# Designing a minibinder against a bacterial enoyl-CoA hydratase

The target, enoyl-CoA hydratase: MLSLDKPTIASVNGPAIGWGFELAQLCDIRVASEKAVLGDMHVKRGLVPDNGGHWLLPRLIGWAKACEIMFLGERMDAKEAERIGLVNKVVPDEELAQTTKEWATKIANNAPLAVQMSKKQMRLGLSSDYESNLEFSVFAQGTLFQTEDFREGVRSFTEKREPVFKGR

The starting design: MARNRIAIYTVDRGDGQRVVVVDINYSDFASSSFRRRVLAILRRLVTDPSVVSSEDNPLFRVEDD

A model of the two together, with the target as the first chain:
């Protein structure tokens, strides 16, 4: 999930427990039903997450809250997950599919090469220093200046219309 | 007995996948084969940018007994 250049949205429509919790946290964005219940709980089985959950979780919600979740092995409801920043948005259950579609559509309407490069910049920044990340960013920006989508973005703004991006 | 449901689909604009959506309803009881099937689809998305689907015809939809 994190190594995928495309944005990923987890739509959590019920429990996301153990491996399901790890799968949800490895997506870029999480939208959840009010009925959702989340919890790592690996320690209750004498196990650990083995798909990168321990590496990522402190980066998402901070060290202290990550340790609370991982060490206590307890479930949390959707509102608590939203409060601590693990879940981006909680909605009534009947609105989850529509909200997920709306967010996915908004992202899909942006320039895909720029979106993918932005994800790569942020991902590399999780384990690199500021100067190294800035060097990558300058290269990425130079490449994006040469795209048809950059020109469409500028033109559409000047013309006060919605852009139509083609991924090139 | 809880049932695990994972569905994976894409959102695109005719140029291959732009966003990946993962619908998650997962308790702590799924088999290793279920998990391997989910991971295989995710790996396919990483390795083939032309793969696309829709919410109504997802790349993966599984309920575990």
């Amino acid at each position: 999930m994190l190594s995928l250049d495309k944005p990923t949205i987890a739509s959590v429509n019920g429990p996301a427990i153990g491996w399901g919790f790890e799968l949800a946290q490895l997506c870029d964005i999480r939208v959840a039903s009010e009925k959702a219940v989340l919890g790592d709980m690996h320690v209750k089985r004498g196990l650990v997450p083995d798909n990168g959950g321990h590496w990522l979780l402190p980066r998402l919600i901070g060290w202290a809250k990550a340790c609370e979740i991982m060490f206590l092995g307890e479930r949390m409801d959707a509102k608590e997950a939203e409060r601590i920043g693990l879940v981006n948005k909680v909605v009534p259950d009947e609105e989850l599919a529509q909200t997920t579609k709306e967010w996915a559509t908004k992202i899909a309407n942006n320039a895909p090469l720029a979106v993918q490069m932005s994800k790569k910049q942020m991902r590399l920044g999780l384990s690199s220093d500021y100067e190294s990340n800035l060097e990558f960013s300058v290269f990425a920006q130079g490449t994006l200046f040469q795209t048809e989508d950059f020109r469409e973005g500028v033109r559409s703004f000047t013309e006060k219309r919605e852009p139509v991006f083609k991924g090139r | 007995m809880a049932r695990n449901r994972i569905a994976i689909y894409t959102v695109d604009r005719g140029d291959g996948q732009r966003v990946v959506v993962v619908d998650i309803n997962y308790s702590d009881f799924a088999s290793s084969s279920f998990r391997r099937r989910v991971l295989a689809i995710l790996r396919r998305l990483v390795t083939d940018p032309s793969v696309v689907s829709s919410e109504d015809n997802p790349l993966f939809r599984v309920e575990d007994d």

Every structure and binding outcome described here comes from computation, not from experiment.

## The binder's second strand and the loop after it

If I is changed to N at position 24, in the binder's second strand, binding is likely to be poorer than for the incumbent, the best design so far. Both residues form backbone hydrogen bonds with target S11 and N13. The amide adds a bond to the backbone of target G20 but gives up packing against A16, L23 and A24, a nonpolar patch that probably suits isoleucine better.

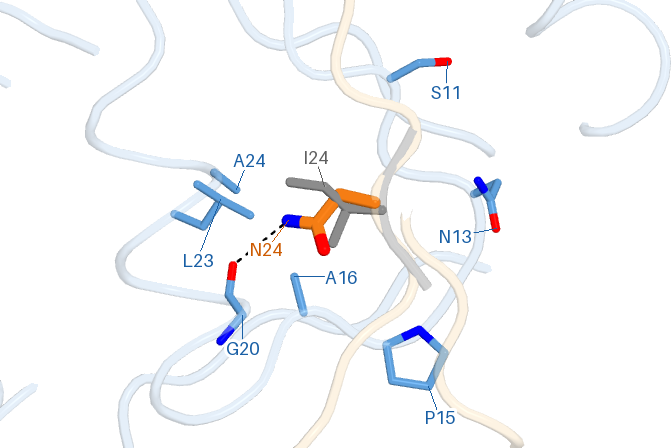
I to N at position 24 near target A16, G20, L23 and A24, with the old side chain gray, the new one orange and target residues blue. Throughout, dashed lines are the polar contacts of just the one model drawn; the text goes by what most predictions agree on, which may be fewer bonds.

With D to G at position 23, in the same strand, the predicted interaction is essentially undisturbed. Aspartate only brushes target S11 and N13, and glycine only S11, so the side chain seems to contribute little. The starting design remains the incumbent.

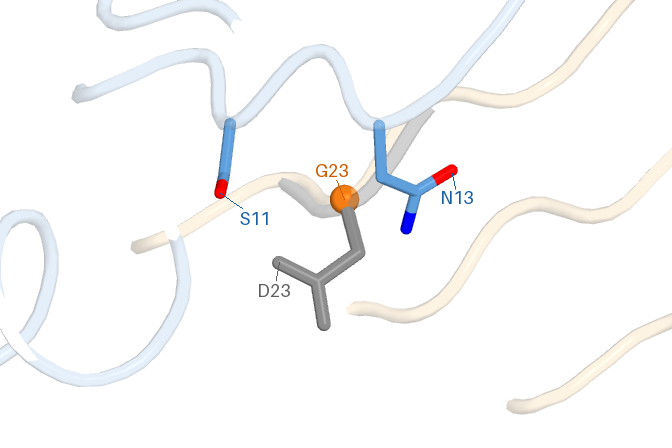
D to G at position 23, with target S11 and N13.

D to E at position 28, in the following loop, leaves an about equally good binder in prediction. Aspartate forms a salt bridge with target R45, whereas the longer glutamate finds no lasting partner. The bridge appears dispensable.

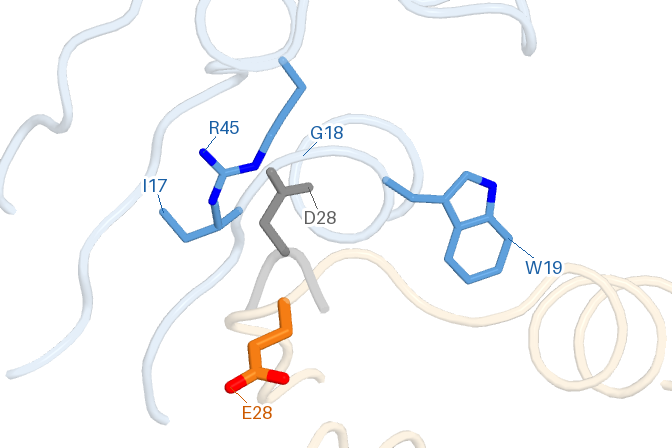
D to E at position 28, with target I17, G18, W19 and R45.

V to L at position 21, in the strand, leaves the modelled hold on the target much as it was. Valine rests against target T100, and leucine also reaches I9 and A104, but the wider nonpolar contact brings no clear benefit.

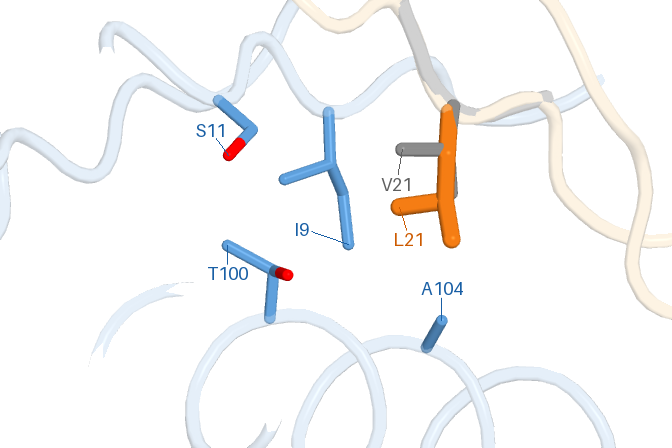
V to L at position 21, with target I9, T100 and A104.

The mutant with N to I at loop position 25 is predicted to bind about as well as the incumbent. A hydrogen bond to target N13 gives way to glancing contact with N13, G14 and P15, suggesting that this bond also matters little.

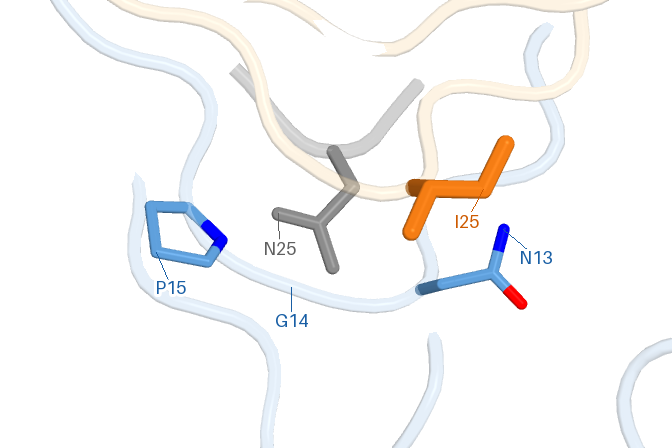
N to I at position 25, with target N13, G14 and P15.

When Y to W is introduced at loop position 26, the modelled complex is far weaker. Tyrosine lies against target W19 and G20 while its backbone pairs with P15 and I17. Tryptophan settles instead among target A10, S11, V12, A16, G20, L23 and A24, bonding to the backbone of S11, and binder I24 loses its backbone bonds to S11 and N13. The larger ring seems to invade the site of I24 and disrupt the strand pairing.

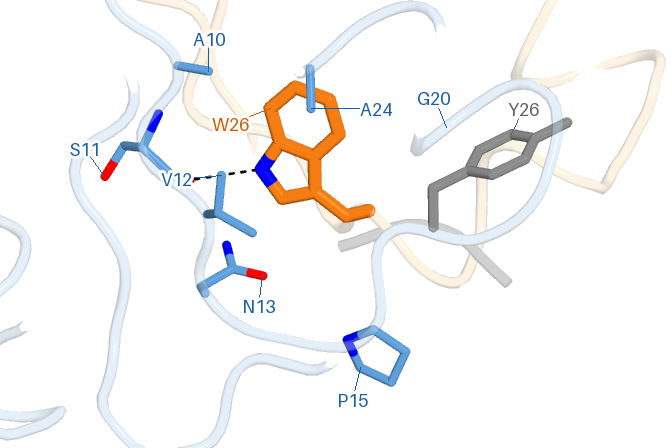
Y to W at position 26, with target A10, S11, V12, G20 and A24.

If V is changed to L at strand position 22, binding is likely to be comparable. The backbone bonds to target I9 and S11 persist, as does packing on C27, while contact shifts from L23 to M1. A somewhat larger aliphatic group evidently fits.

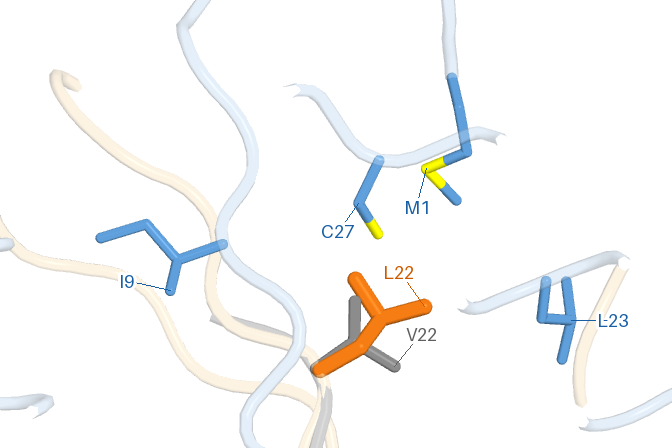
V to L at position 22, with target M1, I9, L23 and C27.

With V to F at strand position 19, the predicted interaction is severely undermined. Valine nestles among target I9, A104, I107 and A108, whereas phenylalanine loses A108 and spreads toward P7 and T8. The pocket is plausibly too small for an aromatic ring.

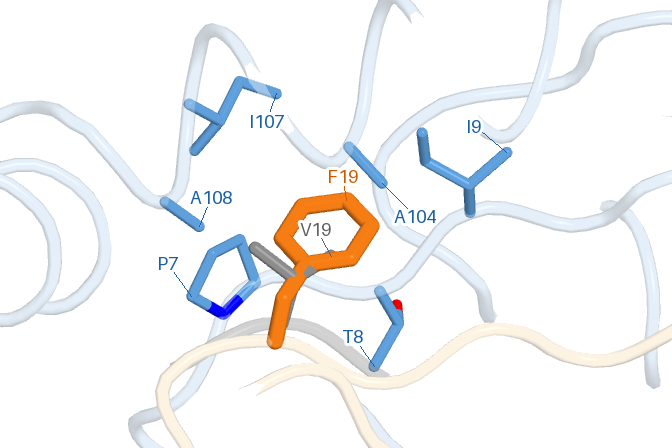
V to F at position 19, with target P7, T8, I9, A104, I107 and A108.

I to S at strand position 24 leaves a weaker binder in prediction. Backbone pairing with target S11 and N13 survives, but packing on A16, L23 and A24 disappears. Serine and asparagine share this loss, which points to a need for nonpolar bulk. The incumbent is still the starting design.

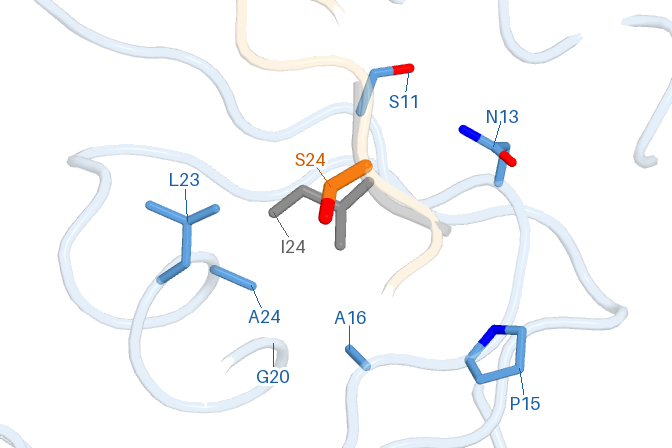
I to S at position 24, with target S11, N13, A16, L23 and A24.

## The helix, the second strand and the loop before it

L to A at position 45, in the binder's helix, leaves the modelled hold tighter, and this mutant becomes the incumbent. Leucine only grazes target L4, while alanine makes a backbone hydrogen bond to K6. Elsewhere, binder I6 gains packing on target W19 and L23, and binder R13 on target A108, although a few contacts lapse, including the salt bridge of binder D28. Removing bulk may let the binder seat more closely.

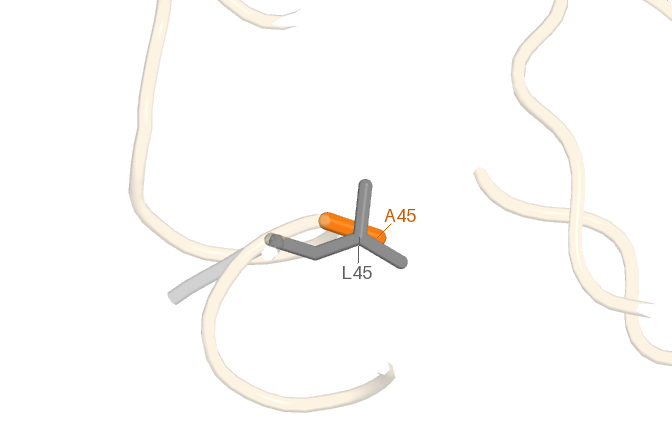
L to A at position 45, with no target residue near enough to be drawn.

The mutant with V to I at strand position 21 is predicted to match the new incumbent and is not kept. Isoleucine adds target A104 to the existing contact with T100. As with leucine, the extra reach makes little difference.

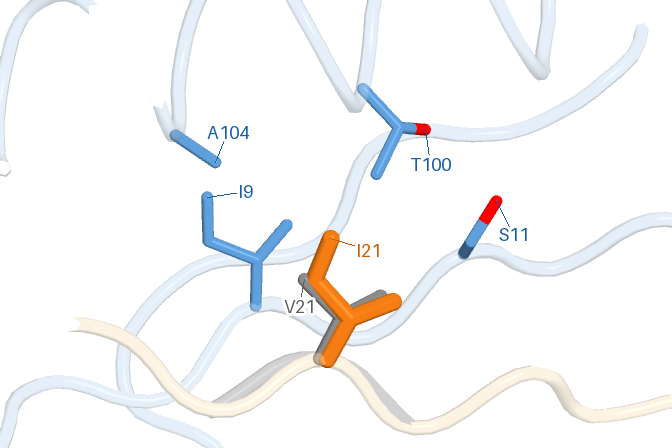
V to I at position 21, with target I9, T100 and A104.

When Q to P is introduced at position 17, in the loop before the strand, the modelled complex is tighter, and the edit joins A45 in the incumbent. Glutamine by now scarcely meets target K6, whereas proline packs against it. Binder R3 also gains a hydrogen bond to the backbone of target N13 and a salt bridge with D93, though some contacts with W19 and P15 are lost. Proline restricts the backbone and may steady the loop leading into the strand.

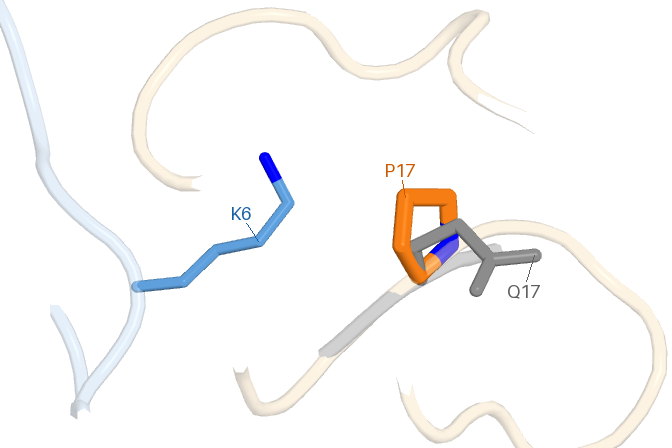
Q to P at position 17, with target K6.

## The later loop, the helix and the middle of the strand

If S is changed to A at loop position 27, binding is likely to be comparable. Both small residues lie against target P15 and I17, so the hydroxyl seems unnecessary. The incumbent stays.

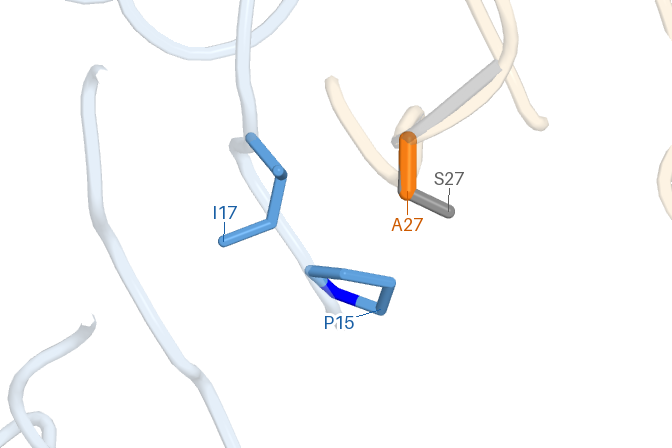
S to A at position 27, with target P15 and I17.

With A to E at helix position 45, the predicted interaction is greatly undermined. Alanine lightly touches target K6 in the incumbent, but glutamate makes no stable contact, and binder R3 loses its links to target N13 and D93. The local contacts do not explain so large a drop. Since alanine outperforms both leucine and glutamate, the position may need a small residue, with charge a possible further cost.

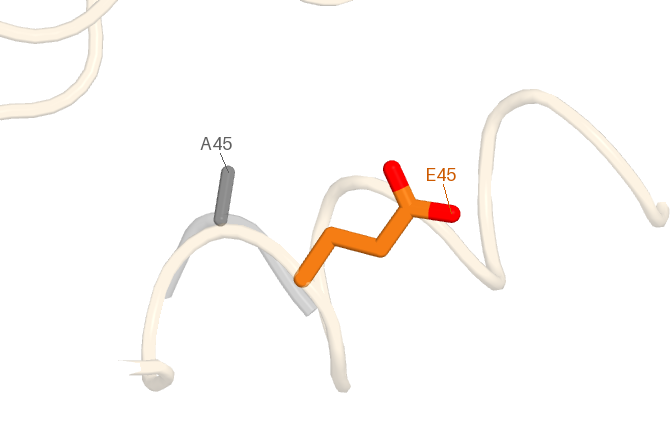
A to E at position 45, with the old binder laid onto the new pose and no target residue near enough to be drawn.

D to N at strand position 23 leaves an equally good binder, by prediction. Both residues merely skim target S11 and N13, and, as with glycine, losing the charge has little effect.

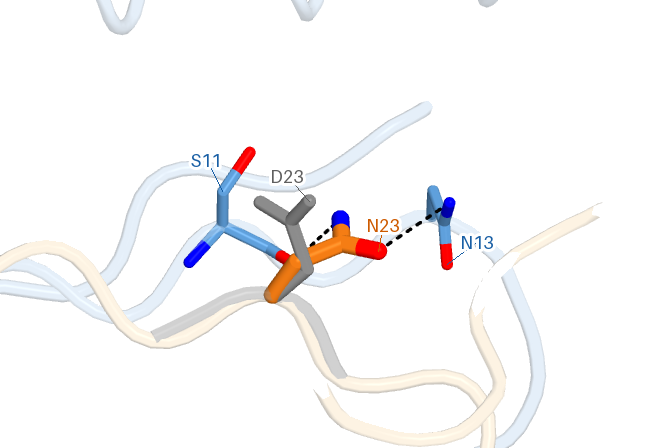
D to N at position 23, with target S11 and N13.

V to A at strand position 22 leaves the modelled hold far looser. Valine packs on target L23 and C27 and pairs its backbone with I9 and S11, and alanine reliably keeps none of this. Binder R3 and P17 lose contacts too. Given that leucine is tolerated, a methyl group is probably too small to anchor the strand.

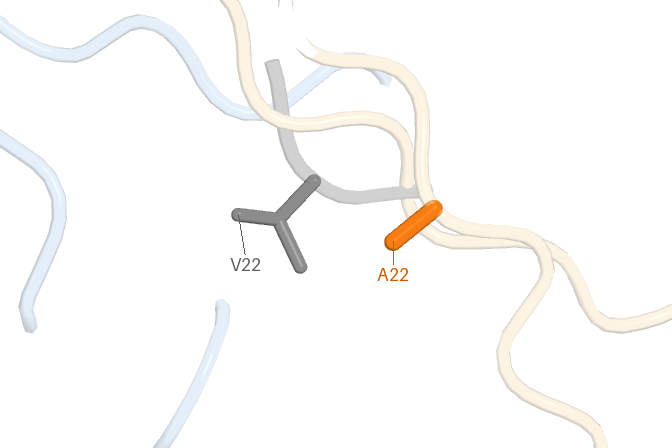
V to A at position 22, with the old binder laid onto the new pose and no target residue near enough to be drawn.

The mutant with D to G at loop position 28 is predicted to bind about as well as the incumbent and is not kept. Aspartate has no persistent contact at this stage, while flexible glycine forms backbone bonds with target I17 and W19. Losses elsewhere, including the bonds of binder R3, may offset that gain.

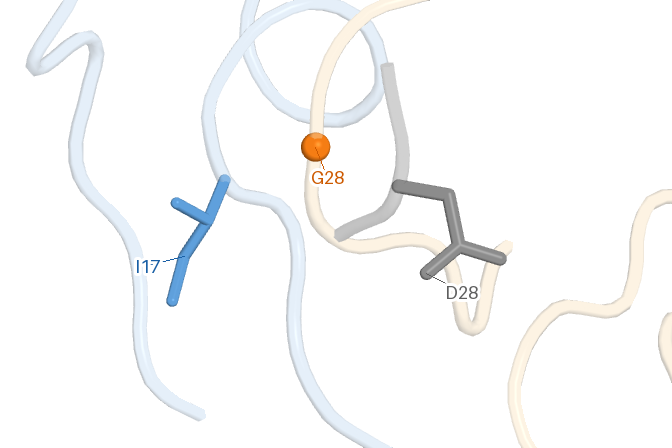
D to G at position 28, with target I17.

## The interface as a whole

The best design carries L to A at position 45 and Q to P at position 17. It is predicted to bind far better than the starting design, through a confidently modelled interface.

Its sequence: MARNRIAIYTVDRGDGPRVVVVDINYSDFASSSFRRRVLAILRRAVTDPSVVSSEDNPLFRVEDD

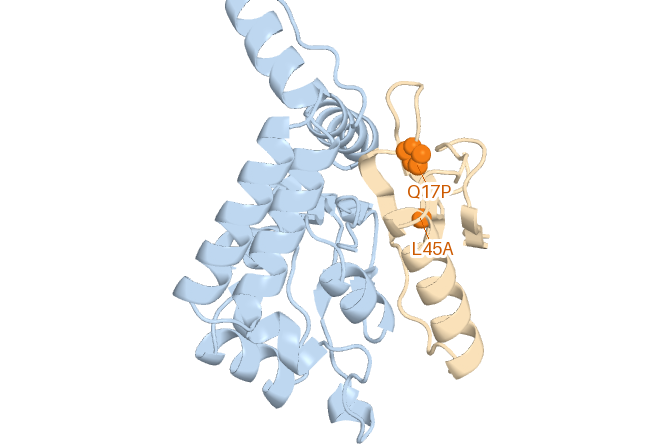
The final complex, with the target pale blue, the binder pale orange and the changed side chains at positions 17 and 45 as orange spheres.

The predictions favor a binder strand that pairs its backbone with target P7, I9, S11 and N13 and is anchored by well-sized nonpolar side chains. These are valine at binder position 19, against target I9, A104, I107 and A108; valine or leucine at 22, against target C27; and isoleucine at 24, against target A16, L23 and A24. Tyrosine at 26 continues the pairing and lies on target W19, which the binder's helix also covers. Alanine at 45 and proline at 17, both near target K6, are preferred. Binder R3, R13, R18 and R35 supply polar contacts, though no edit tests them directly.

Positions 21, 23, 25, 27 and 28 tolerate the substitutions tried, without clear gain. The predictions argue against an aromatic ring at 19, alanine at 22, small polar residues at 24, tryptophan at 26, and long side chains at 45, especially glutamate.